A glutamate on a loop of the target reaches toward the antibody's heavy chain, and beside it lie a short strand and a helix bearing aromatic side chains. This site belongs to the Toprim domain of recombination protein RecR from Flavobacterium johnsoniae, and the binder is an antibody Fv. All structures and binding effects described here are predicted by computation, and none is measured in a laboratory.

Target sequence: QTICVVEDIRDVMAIENTGQYKGIYHVLGGKISPIEGVGPSQLNISSLVEKVKSGKVVEIIFALSSTMEGDTTNFYIYKQIAESEIIISTIARGIS

Starting design: VH: EVQLVQSGAEVKKPGSSVKVSCKASGYTFTSYLMSWVRQAPGQGLEWMGVFNPKSGTTNYAQKFQGRVTITADESTSTAYMELSSLRSEDTAVYYCARRLLGSFWVLAYWGQGTLVTVSS VL: NFMLTQPHSVSESPGKTVTISCTRSSGNIGTGYVQWYQQRPGSAPTTVIYEDSKRPSGVPDRFSGSIDSSSNSASLTISGLKTEDEADYYCQSRDVRNNAYVFGGGTKLTVL

Folding the sequences together gives this model.
Amino acid sequence: QTICVVEDIRDVMAIENTGQYKGIYHVLGGKISPIEGVGPSQLNISSLVEKVKSGKVVEIIFALSSTMEGDTTNFYIYKQIAESEIIISTIARGIS
Amino acid sequence: EVQLVQSGAEVKKPGSSVKVSCKASGYTFTSYLMSWVRQAPGQGLEWMGVFNPKSGTTNYAQKFQGRVTITADESTSTAYMELSSLRSEDTAVYYCARRLLGSFWVLAYWGQGTLVTVSS
Amino acid sequence: NFMLTQPHSVSESPGKTVTISCTRSSGNIGTGYVQWYQQRPGSAPTTVIYEDSKRPSGVPDRFSGSIDSSSNSASLTISGLKTEDEADYYCQSRDVRNNAYVFGGGTKLTVL
């Protein structure tokens, strides 16, 4: 069970258009942004953490933006799932 | 007590392959990710990849993609790292390492290292 | 992709204090934890600082770690230097975007 984590539904469509990814998605609904007043509780992070802690997830693929906010969001999620023994990957050019 | 014991030093010719083993004890082998890190003589540490012994899932550093294969034998609690198409630049000490529970960031337990020398 | 840059070597007398820097080339150092490893010749690395400033059990409190966001760097500070502290020191972080452990180039500490 592999979950691809994206910021919004447009990211799902972009990745689906590659035809290379066959797993499920988790849509956060945005990114952590102090400037825009968006904190972790306003995003679908807790539900992702619950899925990971269920023990059914073997891999998470992050497909977040290459920005300060994307990095902040990644780091926050990493801290929440630190006790889980899962493989963490990123979307690079040429989706897995 | 967690222990990671690696196979002995090897001397290889360019173009050949090497397979280094890492036998784990003192913990449940399938419950923890295992990484491989190398260190060329007089150089720094370089991460090669990570393997989940339970799921078989791997993630390799881009530099080694296509040349490295990390596997395990669950029945012997042994991880393996195979590096192919060896070059002189691959001369290094190769380490297996296990992360600290509760942190993706820390490699807390290290094998003793395996020197692989690539020379003609 | 980012790099972590350390000075190649530092030296100081026993009893004194040394600081080893670790500068991140791109992105914000505060978007990831920094670890510090000590490596003596012929030995595997051991952790002296993790998650920026925490010490594992058994590491003396004269070892400390810090982050400076303005210079985009981490520092390892060793006070009360002892000859046994002579070793190579590596900083390490994780590049979340590329799912990679990133190590600094290492610093040789000489205690004269």

Numbering runs sequentially along each chain and follows no antibody scheme. Each mutant is compared with its parent, the best design up to that point.

Problem: Heavy-chain L101 in CDR-H3 has no steady contact with the target, while nearby F104 rests against target Y78, A82 and I88. What does L101K/F104Y do?

Solution: Predicted binding is improved, and this mutant becomes the parent. Y104 keeps the ring's contacts, adds target I81 and hydrogen-bonds to the backbone of target S84 and I86. K101 only grazes target E83. The new hydroxyl offers a plausible explanation, although neither mutation is tested alone.

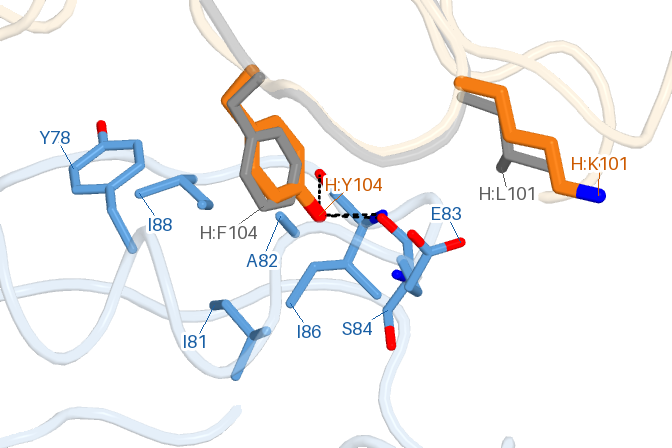
Heavy-chain L101K/F104Y, with old side chains in gray, new ones in orange, and target residues including Y78, E83, S84 and I86 in blue. Throughout, dashed lines are the polar contacts of just the one model drawn; a bond that most other predictions lack is treated as absent in the text.

Problem: Heavy-chain L33 in CDR-H1 touches target E85 and I87, and its backbone hydrogen-bonds to E85. How does the shorter side chain of L33V fare?

Solution: The mutation is predicted to be harmless but brings no gain, so the parent stays. V33 loses the packing and keeps the hydrogen bond, while light-chain V96 gains contact with target D71. The backbone bond may matter more here than side-chain reach.

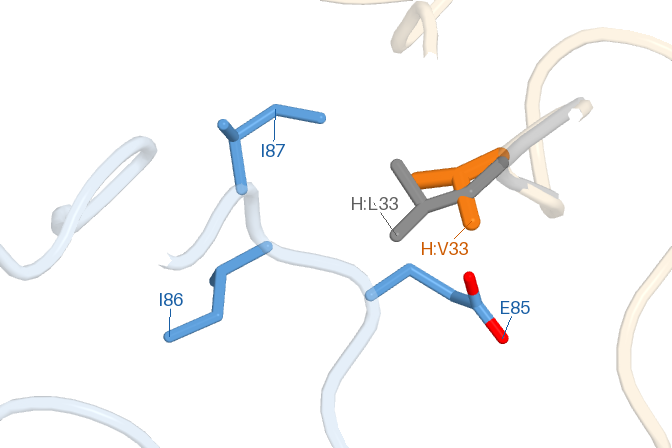
Heavy-chain L33V beside target E85, I86 and I87.

Problem: Heavy-chain S31 skims target E85. Light-chain R97 in CDR-L3 touches target S66, forms a salt bridge with D71 and uses its backbone to hydrogen-bond to T90. What follows from heavy-chain S31P with light-chain R97E?

Solution: The predicted loss is large, and the pair is dropped. No reliable bound arrangement emerges. A glutamate would probably repel target D71, though proline could also strain CDR-H1.

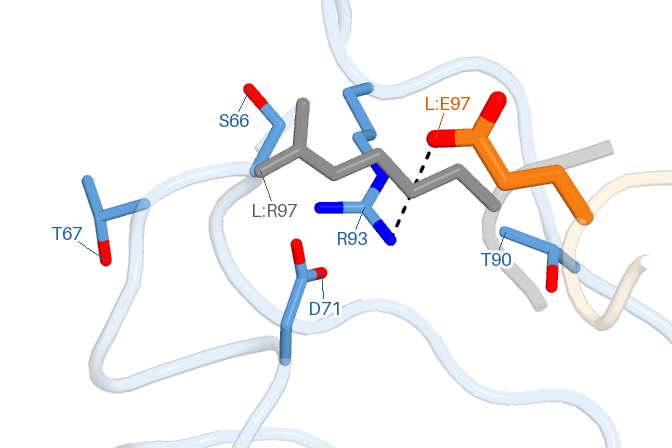
Light-chain R97E with target S66, D71 and T90.

Problem: Heavy-chain R99 in CDR-H3 forms a salt bridge with target E85 and hydrogen-bonds to the backbone of A82 and S84. Light-chain Y33 in CDR-L1 lies against target F75 and K79. What happens with heavy-chain R99I and light-chain Y33V?

Solution: Predicted affinity decreases sharply, and the parent is retained. The Fv cannot be placed with confidence. Isoleucine cannot supply arginine's polar bonds, and valine has no ring to cover the helix, so either mutation could be responsible.

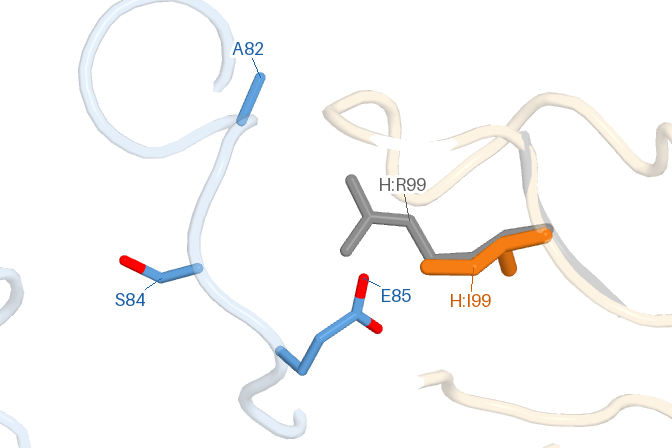
Heavy-chain R99I, laid onto the parent's pose, near target A82, S84 and E85.

Problem: Heavy-chain T57 in CDR-H2 sits against target E59 and I87. What comes of T57V, which exchanges a hydroxyl for a methyl group?

Solution: Predicted affinity increases, and T57V is carried forward. Valine keeps both contacts and adds target V58, while heavy-chain N59 gains a hydrogen bond to target S89. A nonpolar side chain of similar shape probably suits the hydrophobic patch formed by target V58 and I87.

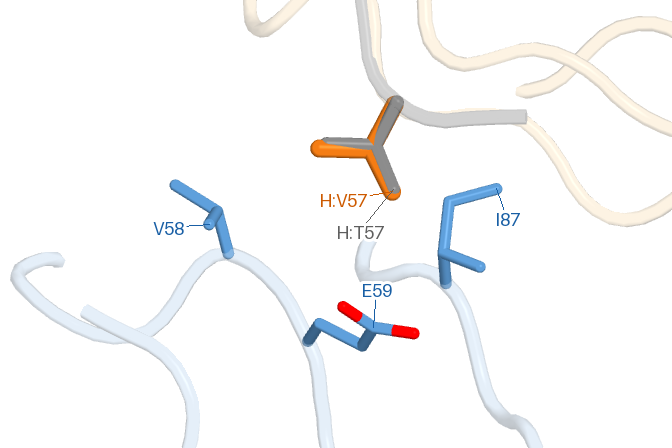
Heavy-chain T57V next to target V58, E59 and I87.

Problem: In CDR-L1, light-chain G32 brushes target F75, and Y33 leans on target F75 and K79. What is the effect of G32I/Y33F?

Solution: Predicted binding is essentially unchanged, and the pair is not adopted. F33 holds the same contacts, I32 still only brushes target F75, and heavy-chain Y104 loses its packing against target I86. The added bulk at position 32 apparently finds little to engage.

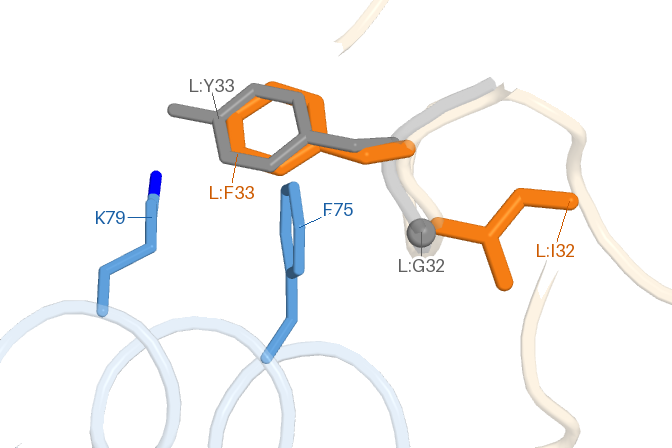
Light-chain G32I/Y33F facing target F75 and K79.

Problem: Light-chain G32 lies at the edge of target F75, while light-chain R97 engages target S66, D71 and T90. How does G32L/R97Q compare with the parent?

Solution: Predicted binding is reduced, so the parent stands. L32 remains peripheral, and Q97 makes only glancing contacts, with no salt bridge. Light-chain N99 loses its hydrogen bond to target Y78, and heavy-chain N59 switches its bond from target S89 to the I88 backbone. The missing charge pair is a likely cause, though G32L may contribute.

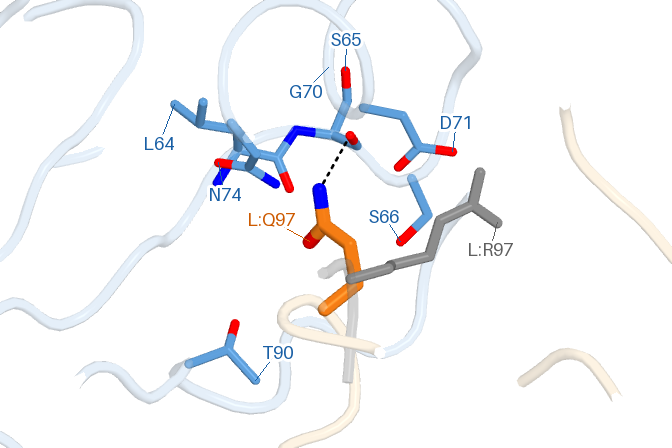
Light-chain R97Q among target S66, D71, N74 and T90.

Problem: Light-chain T31 in CDR-L1 contacts target M68 and D71. What happens when T31S removes its methyl group?

Solution: Predicted affinity holds about level, and threonine stays. Serine only skims target D71 and F75, light-chain N28 loses contact with target M68, and heavy-chain N59 again switches to the target I88 backbone. Packing against M68 therefore seems to contribute little.

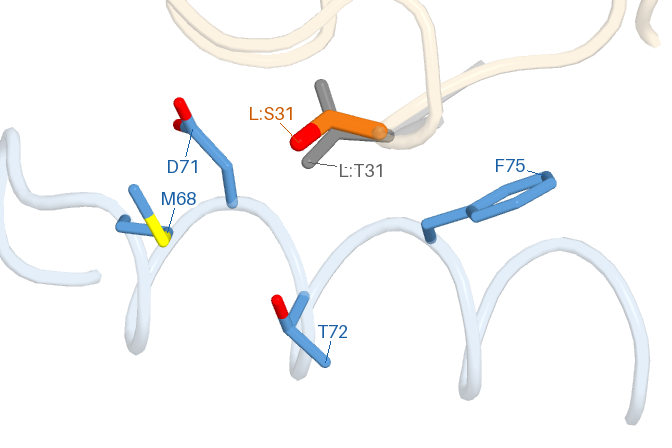
Light-chain T31S with target M68, D71, T72 and F75.

Problem: Heavy-chain R99 bonds to the target loop at A82, S84 and E85, whereas light-chain R94 in CDR-L3 hardly reaches target Y78. What results from heavy-chain R99P with light-chain R94F?

Solution: The pair is predicted to be very harmful and is set aside. There is no dependable model of the complex. Proline removes the arginine's bonds and may distort CDR-H3, but its effect cannot be separated from that of R94F.

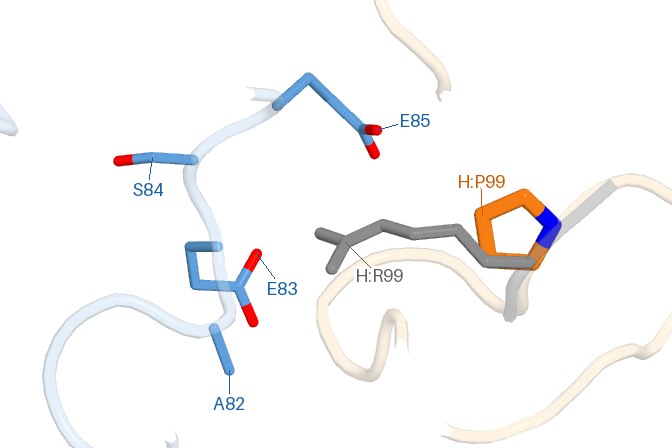
Heavy-chain R99P, laid onto the parent's pose, beside target A82 through E85.

Problem: Heavy-chain V50 in CDR-H2 touches target I87, and light-chain R97 pairs with target D71 while contacting S66 and T90. How do two conservative mutations, heavy-chain V50I and light-chain R97K, fare?

Solution: They give a predicted loss, and neither is kept. I50 still touches target I87, but K97 retains only target S66. Heavy-chain N59 trades target S89 for the I88 backbone. Positive charge alone may be insufficient without arginine's reach and forked tip, although V50I could share the blame.

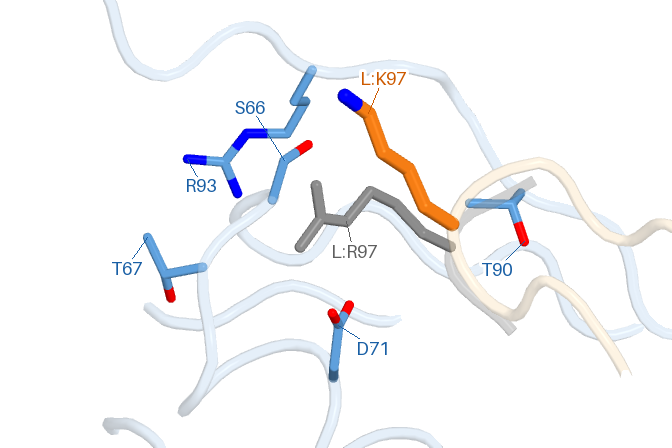
Light-chain R97K near target S66, D71 and T90.

Problem: Light-chain Y33 covers target F75 and K79. What does Y33F do on its own?

Solution: Predicted binding is about the same, so the parent keeps tyrosine. Phenylalanine preserves both contacts, suggesting that the hydroxyl is dispensable. Elsewhere, light-chain V96 picks up target D71, and heavy-chain N59 makes the same switch to target I88. Since that switch accompanies both neutral and harmful mutants, it explains little.

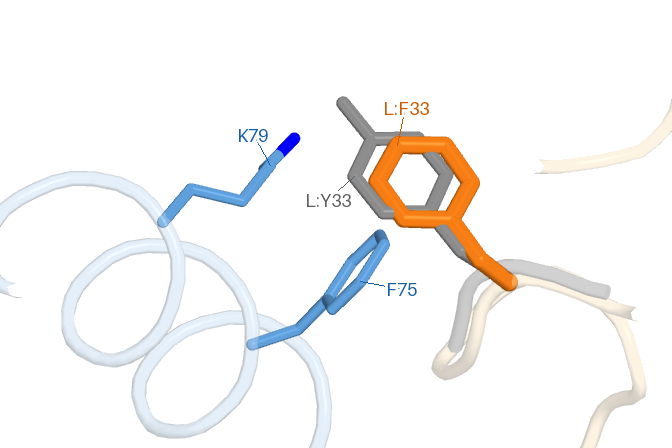
Light-chain Y33F alongside target F75 and K79.

Problem: Heavy-chain S55 in CDR-H2 rests on target V58, and light-chain Y33 on target F75 and K79. What comes of combining heavy-chain S55I with light-chain Y33M?

Solution: Predicted binding is greatly reduced, and the parent remains. With no trustworthy placement of the Fv, contacts cannot settle the cause. Flexible methionine may be a poor substitute for a flat ring, or isoleucine may crowd target V58.

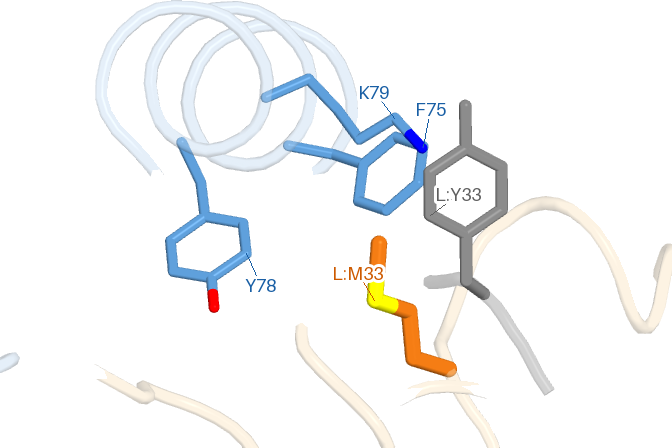
Light-chain Y33M with target F75, Y78 and K79.

Problem: Heavy-chain S55 touches target V58, and heavy-chain R99 bonds to target A82, S84 and E85. What does S55A/R99D do?

Solution: A large predicted loss follows, and the mutant is discarded. Its bound arrangement is uncertain. Aspartate would face target E85 with a like charge and could not donate arginine's hydrogen bonds. That seems a likelier cause than the small change at position 55, though neither is isolated.

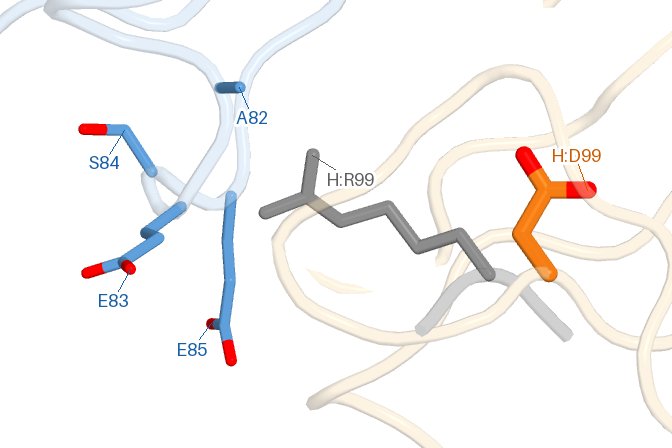
Heavy-chain R99D by target A82, E83, S84 and E85.

Problem: In CDR-H3, heavy-chain K101 grazes target E83, and W105 lies against target F75 and Y78. How does K101R/W105F fare?

Solution: Predicted affinity increases greatly, and this mutant becomes the parent. R101 still only grazes target E83, while F105 keeps both aromatic neighbours and adds target K79. Light-chain R94 now rests against target Y78, although packing is lost between heavy-chain Y104 and target I86, and between light-chain N99 and target S89. The smaller ring may seat the helix more snugly, but the gain belongs to the pair.

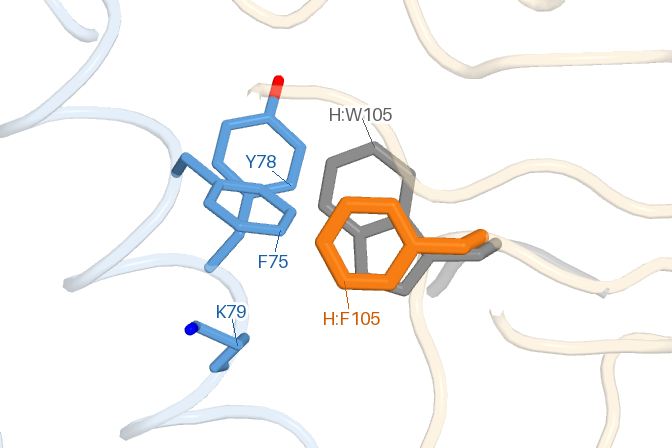
Heavy-chain W105F against target F75, Y78 and K79.

Problem: Heavy-chain Y32 in CDR-H1 contacts target E85, and light-chain G30 in CDR-L1 just reaches target F75. What is the effect of heavy-chain Y32N with light-chain G30A?

Solution: The pair is predicted to be neutral and is not carried forward. N32 still contacts target E85, and A30 stays marginal. The contact from heavy-chain position 32 apparently does not require a ring.

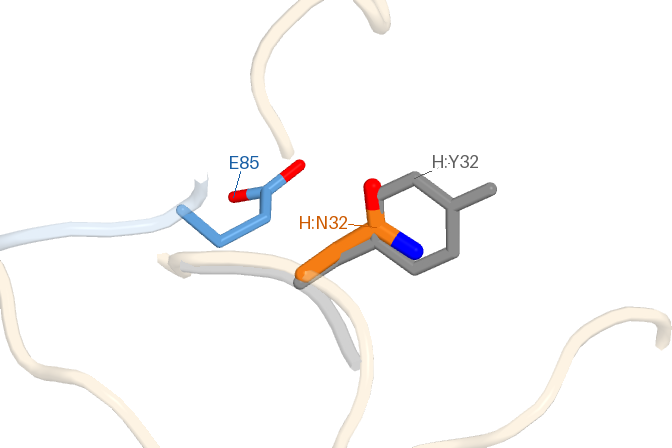
Heavy-chain Y32N beside target E85.

Problem: In the current parent, light-chain R97 lies against target S66 and D71 and forms a salt bridge with the latter. What does R97E do alone?

Solution: Predicted affinity decreases steeply, so arginine is retained. The complex can no longer be modelled with confidence. This mutation is sufficient for the loss, probably because attraction to target D71 turns into repulsion. The glutamine and lysine mutants, which lose the salt bridge without reversing the charge, fit that reading with their smaller predicted losses.

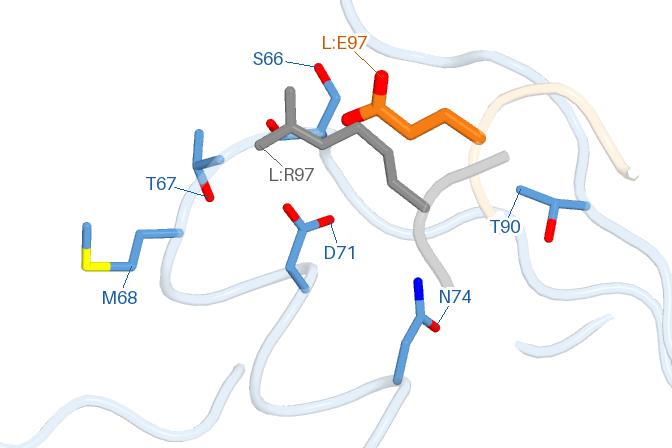
Light-chain R97E amid target S66, M68, D71 and N74.

The best design overall carries heavy-chain T57V/L101R/F104Y/W105F and the starting light chain. Its predicted binding is greatly improved over the start, and its interface is modelled with confidence.

Final design: VH: EVQLVQSGAEVKKPGSSVKVSCKASGYTFTSYLMSWVRQAPGQGLEWMGVFNPKSGVTNYAQKFQGRVTITADESTSTAYMELSSLRSEDTAVYYCARRLRGSYFVLAYWGQGTLVTVSS VL: NFMLTQPHSVSESPGKTVTISCTRSSGNIGTGYVQWYQQRPGSAPTTVIYEDSKRPSGVPDRFSGSIDSSSNSASLTISGLKTEDEADYYCQSRDVRNNAYVFGGGTKLTVL

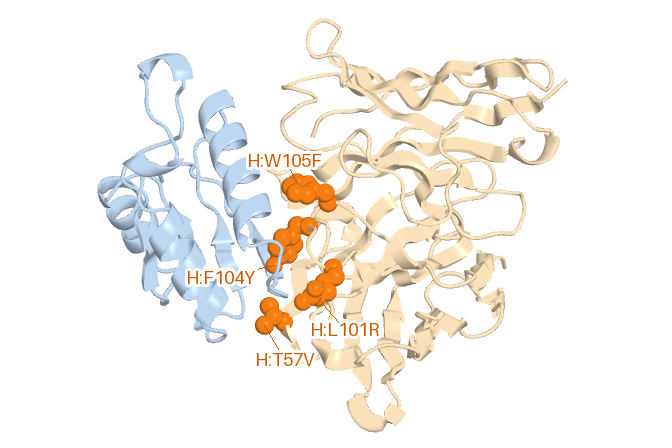
The whole final complex, with the target in pale blue, the binder in pale orange and side chains that differ from the start as orange spheres.

The predictions favor an arginine at each of two acidic spots. Light-chain R97 pairs with target D71, and heavy-chain R99 pairs with target E85 while bonding to the neighbouring backbone. The case for R97 is direct, whereas R99 is only ever changed alongside another residue.

Between these spots, they favor aromatic rings along target F75, Y78 and K79. Light-chain position 33 takes tyrosine or phenylalanine. Heavy-chain F105 covers the helix, and Y104 also hydrogen-bonds to the target loop, though each arrives together with a basic residue at heavy-chain position 101. Near target V58 and I87, valine is preferred to threonine at heavy-chain position 57.

Heavy-chain positions 32 and 33 and light-chain positions 30 to 32 tolerate some variation without predicted gain. The changes to avoid are replacing either arginine, especially with an acidic residue, and probably removing the ring at light-chain position 33.